The target was an AsnC family protein from Salipiger.

Target sequence, possibly a single domain: MTTCVFVQIRCTPGTTYKVAEDIALKEIHSELYSTSGEWDLLVKLYIPDDADIGHYINENLADVKHIERTLTTLTFKAF

Starting nanobody (VHH), numbered sequentially like the target: QVQLQESGGGLVQAGGSLRLSCAASGNSDDRRLMGWYRQAPGKEREFVAAIYSDGKTKYADSVKGRFTISRDNAKNTVYLQMNSLKPEDTAVYYCASILFKYWGQGTQVTVSS

The predicted pose of the binder on its target:
């Protein structure tokens, strides 16, 4: 089984598409959007229940350059 | 949107070479990150190689040193040069616009022993 998680990403100015390209090659996302406001990208992903969620995200994003900060949102129930 | 057409597949003996081509048309943003995936019978589609708009490349470990991805921006074409082919490389090869998840129809590569 998997847990649905959202990650919002703030990128160094002018790098959003490059960050999105690097994330796309990780093949971890179900959906990937560019967004307005404080965040530049929104990633929806499903993480295996037996994985450490924080570790999973950090391992996949550690080598992606130009990420300034992230915000991870866990979900509990889909309605 | 982008339209993708693969060519160059076929039957080749182990140790041989093939060059795949992918003609791409459409929006230039959709052609930024291009690549190749492959799918063998009964297996999931797997990453083979990618090329960024600036020419940087990435390869699956199983093909490093044997396959070379390149692009000709004037012709809007991406190439996959496959050398030292093995029976394990037998698959349908798909050209992809990776960020936007557009796929070609695929071209069959069969490597006989």
């Amino acid at each position: 089984m998997t847990t649905c998680v959202f990650v919002q990403i703030r990128c160094t100015p002018g790098t959003t598409y490059k960050v999105a390209e690097d994330i796309a090659l990780k093949e971890i996302h179900s959906e990937l959007y560019s967004t307005s406001g404080e965040w530049d990208l929104l990633v929806k992903l499903y993480i295996p229940d037996d994985a450490d969620i924080g570790h999973y995200i950090n391992e996949n994003l550690a080598d992606v350059k130009h990420i300034e900060r992230t915000l991870t949102t866990l979900t509990f129930k889909a309605f | 949107q982008v339209q993708l057409q693969e060519s160059g597949g076929g039957l080749v003996q182990a140790g041989g070479s093939l060059r795949l081509s992918c003609a791409a048309s459409g929006n230039s943003d959709d052609r930024r990150l291009m690549g190749w995936y492959r799918q063998a019978p009964g297996k999931e589609r797997e990453f083979v190689a990618a090329i960024y708009s600036d020419g940087k490349t990435k390869y699956a470990d199983s093909v490093k040193g044997r396959f070379t991805i390149s692009r000709d921006n004037a012709k809007n074409t991406v190439y996959l040069q496959m050398n030292s082919l093995k029976p394990e490389d037998t698959a349908v090869y798909y050209c992809a616009s990776i960020l936007f998840k557009y796929w070609g129809q695929g071209t069959q590569v069969t490597v006989s022993s």

Every structure and binding effect described here was a computational prediction, not a measurement.

With K to R at position 101, in CDR3, the binder was predicted to bind the target more avidly. K101 had only rested against the target's loop residue H29. R101 kept that contact and added hydrogen bonds to H29 and to the target backbone at H29 and S30, probably because its guanidinium group offers more donors. This design became the current lead.

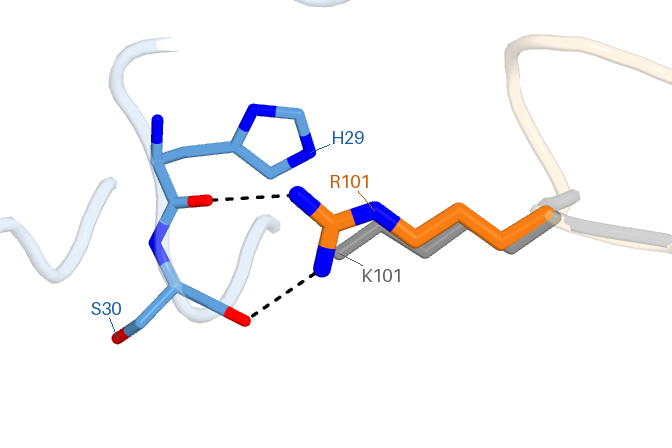
K to R at position 101 beside target H29 and S30, with the old side chain gray, the new one orange and the target's residues blue. Here and below, any dashes link polar atoms that lie close in one sampled model; the text follows the consensus of the predictions, so the two can differ.

The binder was next altered by L to Y at position 33 and F to L at position 100. Its predicted grip was greatly loosened, and no reliable pose emerged. In CDR1, L33 had lain against E21 and L25 of the target helix, while F100 had no lasting contact. A bulky ring at 33 may have crowded the helix, though either mutation could have been responsible.

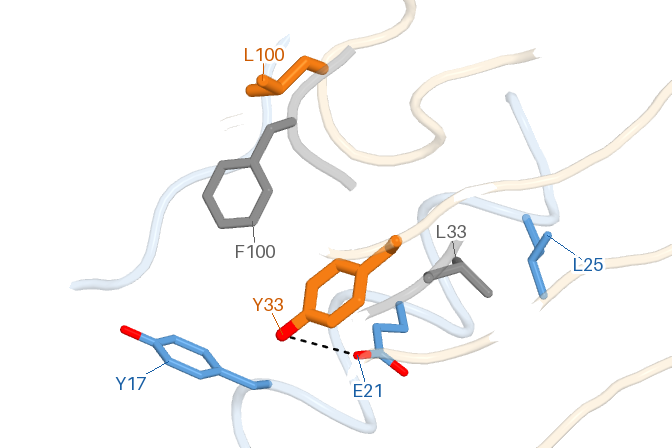
L to Y at position 33 and F to L at position 100, with target Y17, E21 and L25.

Applied together, D to Q at position 54 and L to R at position 99 were predicted to be highly detrimental to binding. Position 54 lost its faint touch on target K18. L99 had sat against the helix at A20 and E21, whereas R99, in a different pose, lay along target E27, I28 and H29 and hydrogen-bonded to the H29 backbone. A charged side chain may have been a poor substitute for leucine beside the small, nonpolar A20.

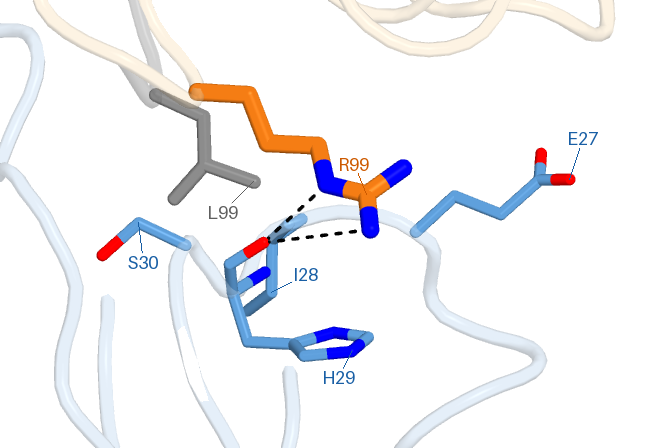
L to R at position 99 near target E27, I28, H29 and S30, with the old binder laid onto the new pose.

If D to S at position 29, Y to R at position 52 and F to E at position 100 were introduced, binding was expected to weaken sharply. Positions 29 and 100 had no stable contact before or after. In CDR2, Y52 had covered target E21 and L25 and hydrogen-bonded to D22, but R52 made only a salt bridge to D22. The binder's R32 also lost E21, and its A50 lost L25. The new charge pair apparently could not offset these losses.

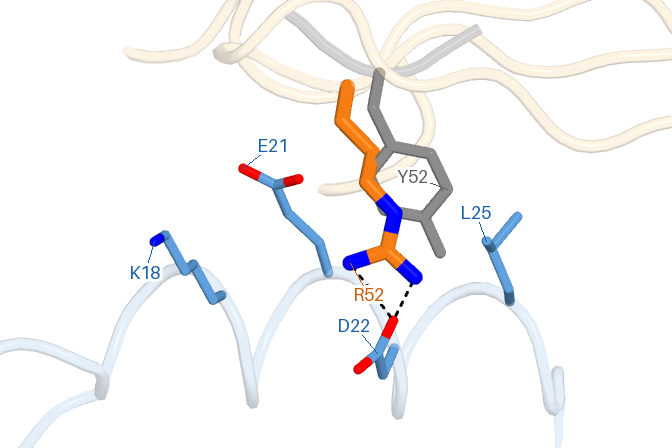
Y to R at position 52, with target K18, E21, D22 and L25.

With D to E at position 29, the binder was predicted to bind much as before. D29 had made no lasting contact, and the longer E29 only grazed target Y17. The binder's framework residue F47 gained contact with L25, but the current lead was unchanged.

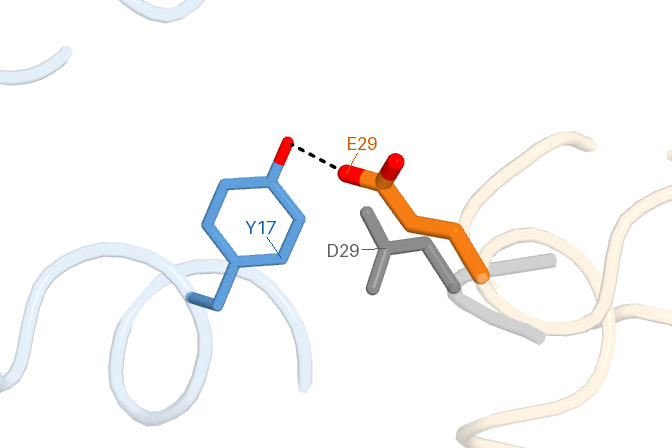
D to E at position 29, with target Y17.

The binder was then altered by Y to F at position 52 and D to Y at position 54. Its modelled grip stayed about as it was. F52 still covered target E21 and L25 but had no hydroxyl for D22. Y54 supplied a hydrogen bond to D22 and leaned on K18, which D54 had only brushed. The binder's S53 also gained hydrogen bonding to E21, while L99 lost touch with that residue. One tyrosine may have compensated for the other, and neither mutation was kept.

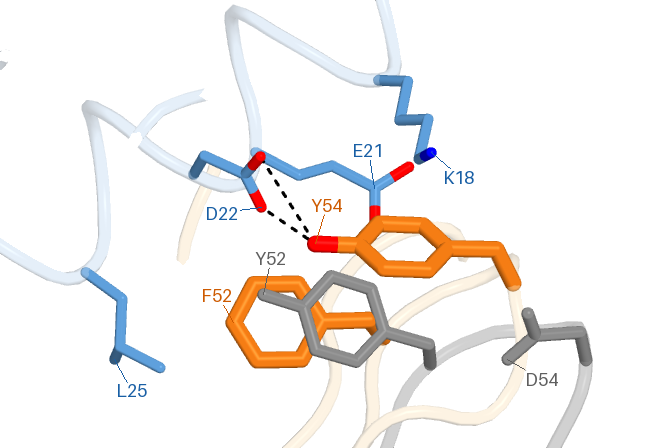
Y to F at position 52 and D to Y at position 54, with target K18, E21, D22 and L25.

Applied as a set, R to L at position 31, K to R at position 58 and I to V at position 98 were predicted to be beneficial for binding. Position 31 stayed clear of the target. K58 had skimmed target L25, whereas R58 settled against it and formed a salt bridge with D22. The smaller V98 contacted A24 instead of L25. These changes seemed to outweigh the loss of binder Y37's hydrogen bond to E27 and of L99's contact with E21. No single mutation could be credited, and all three entered the current lead.

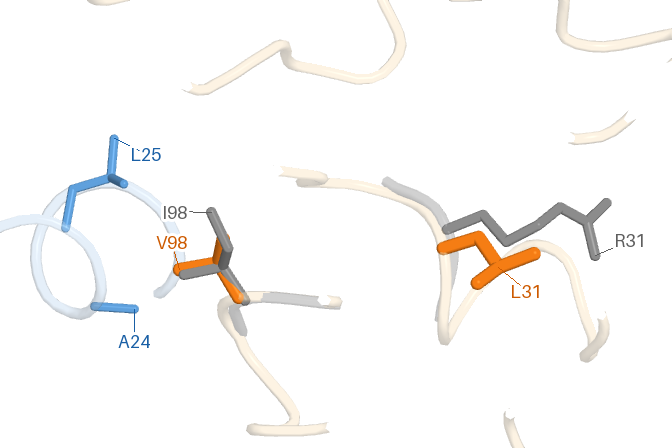
I to V at position 98 and R to L at position 31, with target A24 and L25.

If L to F at position 99 was introduced, predicted binding fell steeply, and the binder could not be placed with confidence. L99 had fitted against target A20. Since this mutation stood alone, it suggested that the spot could not accommodate a rigid aromatic ring.

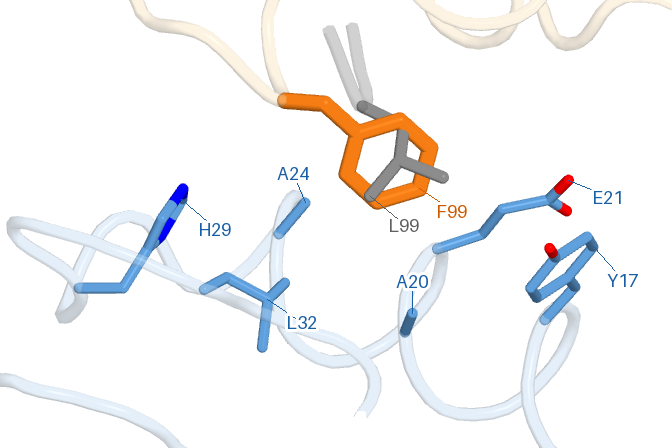
L to F at position 99, with target Y17, A20, E21, A24, H29 and L32.

With V to L at position 98, the binder was expected to bind far less avidly. V98 had nestled against target A24, but L98 only brushed A24 and L25, and the return of binder Y37's hydrogen bond to E27 did not make up for it. Valine and the earlier isoleucine both branch at the beta carbon, so shape may have mattered here more than hydrophobicity.

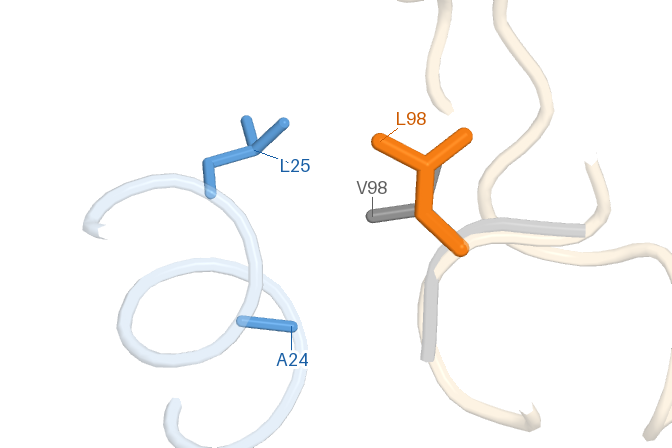
V to L at position 98, with target A24 and L25.

Another design carried L to M at position 33, Y to L at position 52 and R to Y at position 101. Its predicted grip was severely loosened, leaving no trustworthy pose. The mutations replaced the leucine on target E21 and L25, the tyrosine spanning K18, E21, D22 and L25, and the arginine bonded to H29 and S30. Their separate effects could not be untangled.

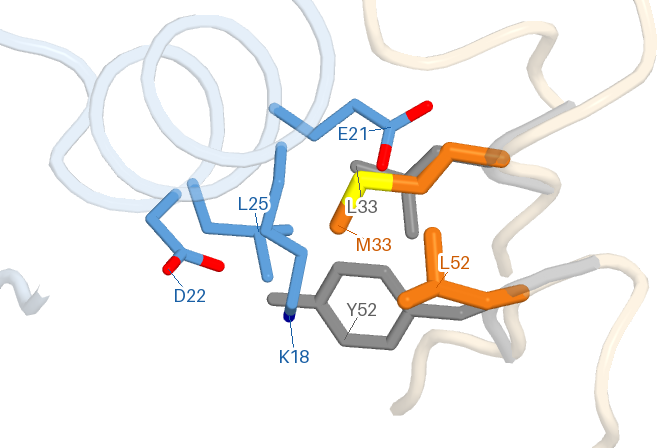
Y to L at position 52 and L to M at position 33 near target K18, E21, D22 and L25, with the variant laid onto the earlier design's pose.

Applied to the current lead, Y to F at position 52 and L to Y at position 99 were predicted to be very harmful to binding. No dependable pose was found. F52 had been tolerated earlier, though with Y54 present to bond to target D22. Y99 put a ring where leucine had met A20, so it was the likelier cause, given the result with F99.

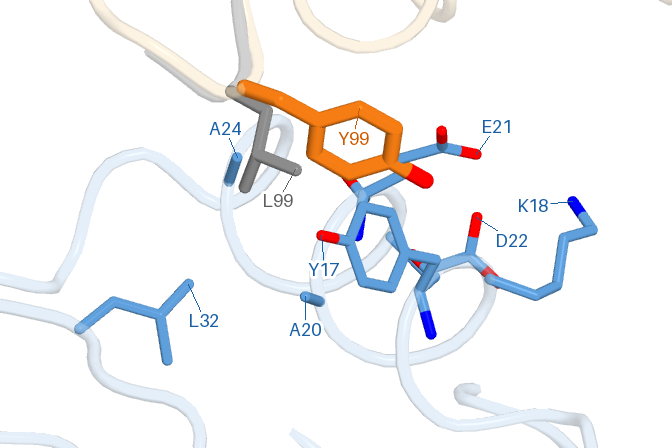
L to Y at position 99 among target Y17, A20, E21 and A24, with the variant laid onto the earlier design's pose.

If R to F at position 32 and L to M at position 99 were introduced, binding was computed to weaken drastically, again without a convincing pose. R32 had lain against target Y17 and E21 and formed a salt bridge with E21, which phenylalanine cannot do. Methionine kept position 99 nonpolar but lacked the branched shape that had met A20. Either change could have contributed.

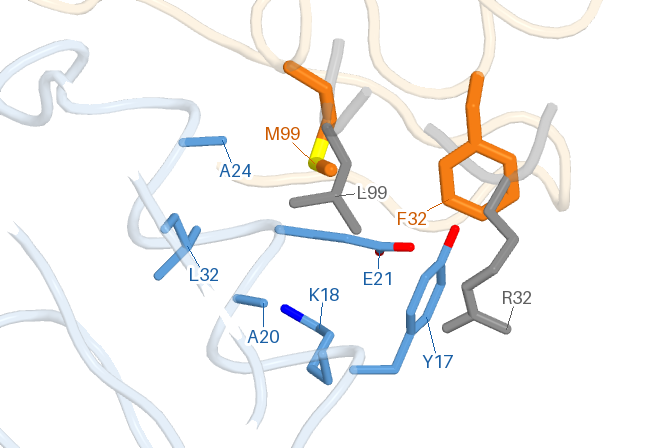
L to M at position 99 and R to F at position 32, with target Y17, A20, E21 and A24.

With L to R at position 31, V to I at position 98 and R to K at position 101, the binder was predicted to bind much less avidly. All three restored starting residues. R31 stayed off the target, and I98 shifted from A24 to L25. K101 still touched H29 and bonded to the S30 backbone, but lacked arginine's hydrogen bonds to H29. Binder Y37 regained E27, yet keeping only R58 of the earlier mutations was evidently not enough.

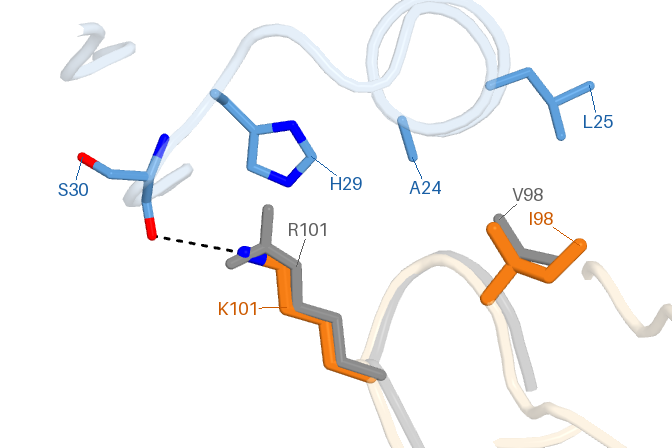
R to K at position 101 and V to I at position 98, with target A24, L25, H29 and S30.

The binder was altered by R to K at position 32, L to P at position 33 and Y to W at position 52. Its modelled grip was greatly weakened, and its placement became uncertain. All three original residues had contacted target E21. Lysine kept the charge but not the flat guanidinium, proline constrained the backbone, and tryptophan added bulk while removing the hydroxyl that served D22. Any of these might have disrupted the fit.

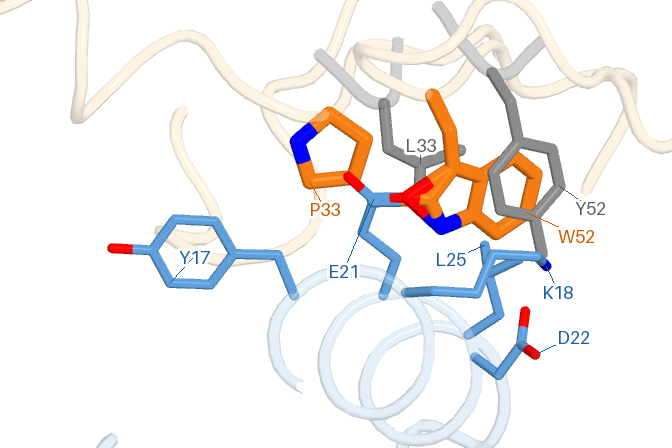
Y to W at position 52 and L to P at position 33, with target Y17, K18, E21, D22 and L25.

Applied together, R to G at position 32 and R to S at position 58 were predicted to be detrimental to binding. The salt bridges to target E21 and D22 both disappeared, as did the contact with Y17, leaving G32 and S58 only grazing E21 and L25, respectively. The binder's L33 gained a backbone hydrogen bond to E21, while Y52 slipped off L25. The decline was consistent with this acidic stretch of helix favoring positive partners.

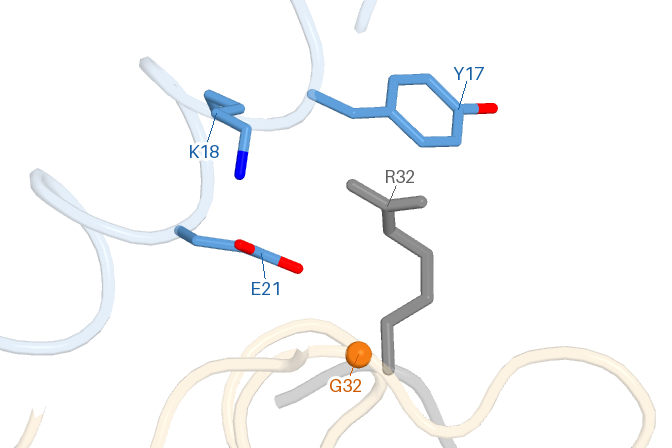
R to G at position 32, with target Y17, K18 and E21.

If R to Y at position 101 was introduced alone, binding was expected to weaken greatly. Y101 hydrogen-bonded to target H29 but no longer nestled against it or bonded to the backbone of H29 and S30. A lone hydroxyl on a stiff ring apparently could not replace arginine's reach and donors.

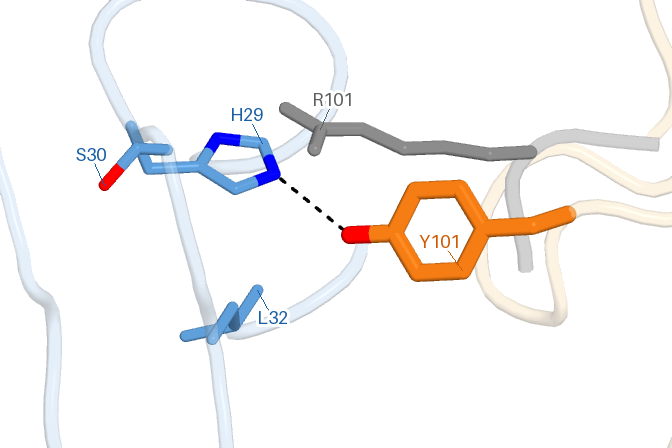
R to Y at position 101, with target H29, S30 and L32.

With Y to I at position 52, the binder was predicted to bind far less avidly. I52 still touched target E21 and L25 but lost K18 and the hydrogen bond to D22. Nearby, the binder's R32 left Y17, and its L33 and F47 left L25, although K56 gained a salt bridge to D22. The broad ring may have helped seat its neighbors as well as itself.

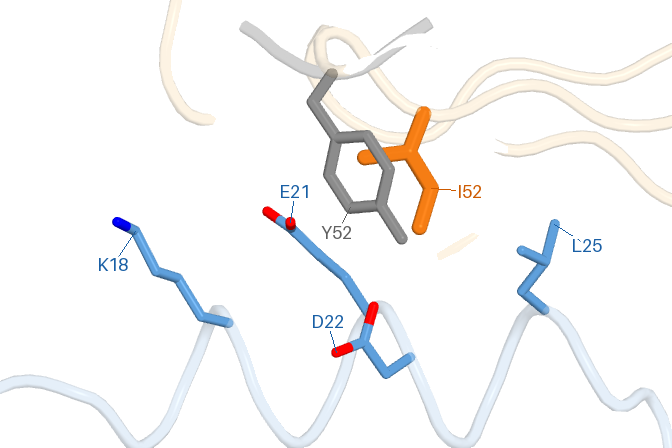
Y to I at position 52, with target K18, E21, D22 and L25.

The binder was altered by D to E at position 30 and K to T at position 56. Its predicted grip was thereby tightened. Neither position held a lasting target contact before or after, so direct contacts did not explain the gain. The effect may have been indirect, since the binder's D29 now lay against target Y17 and its L99 regained E21. Both mutations joined the current lead.

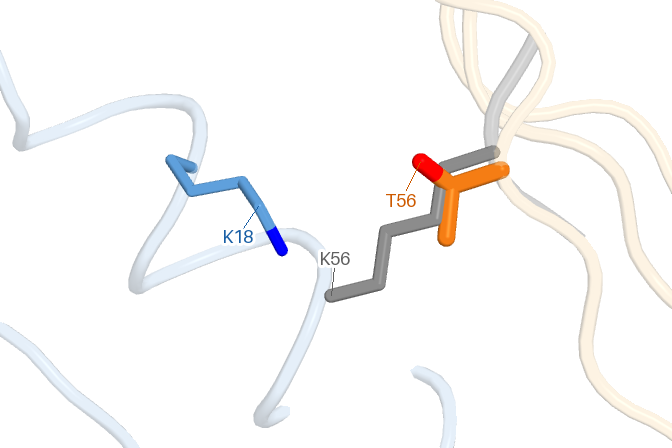
K to T at position 56, with target K18.

Applied to this lead, R to L at position 32 and R to F at position 101 were predicted to be strongly detrimental to binding. The binder's L32 kept target Y17 but lost E21 and the salt bridge, while F101 rested on H29 without hydrogen bonding. Binder D29 also left Y17. Nonpolar contact seemed unable to replace the arginines' polar interactions, and the mutations were dropped.

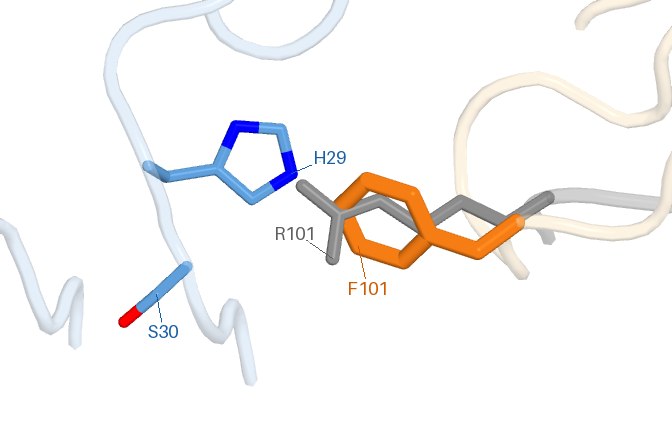
R to F at position 101, with target H29 and S30.

The best design overall carried D to E at position 30, R to L at position 31, K to T at position 56, K to R at position 58, I to V at position 98 and K to R at position 101. It had a confidently modelled interface and was predicted to bind far better than the starting nanobody.

Final sequence: QVQLQESGGGLVQAGGSLRLSCAASGNSDELRLMGWYRQAPGKEREFVAAIYSDGTTRYADSVKGRFTISRDNAKNTVYLQMNSLKPEDTAVYYCASVLFRYWGQGTQVTVSS

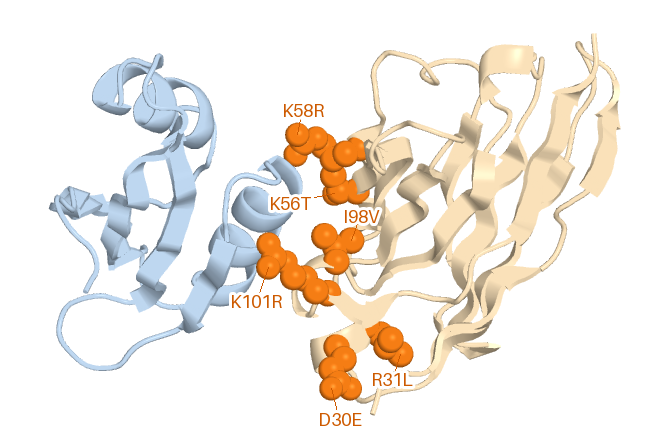
The whole final complex, with the target pale blue, the binder pale orange and the side chains that differ from the start as orange spheres.

For this target, the predictions favored a binder that covered the helix from Y17 to L25 and hydrogen-bonded to the nearby H29 and S30. On the polar side, they favored arginine at binder position 101 for that backbone, arginine at 32 to pair with E21 and lie against Y17, and tyrosine at 52 to cover K18 and L25 while bonding to D22. Phenylalanine at 52 was tolerated only alongside Y54. On the nonpolar side, they favored modest aliphatic side chains, with binder L33 and A50 against L25, V98 against A24, and L99 against Y17, A20 and E21.

The case for L31, E30, T56 and R58 was less certain, because each arrived with other mutations and none held a steady contact in the final model. The predictions argued most directly against an aromatic ring at 99 or 101, leucine at 98 and isoleucine at 52. Every design that replaced R32, L33 or L99 was also predicted to bind worse, and new contacts elsewhere did not make up the loss.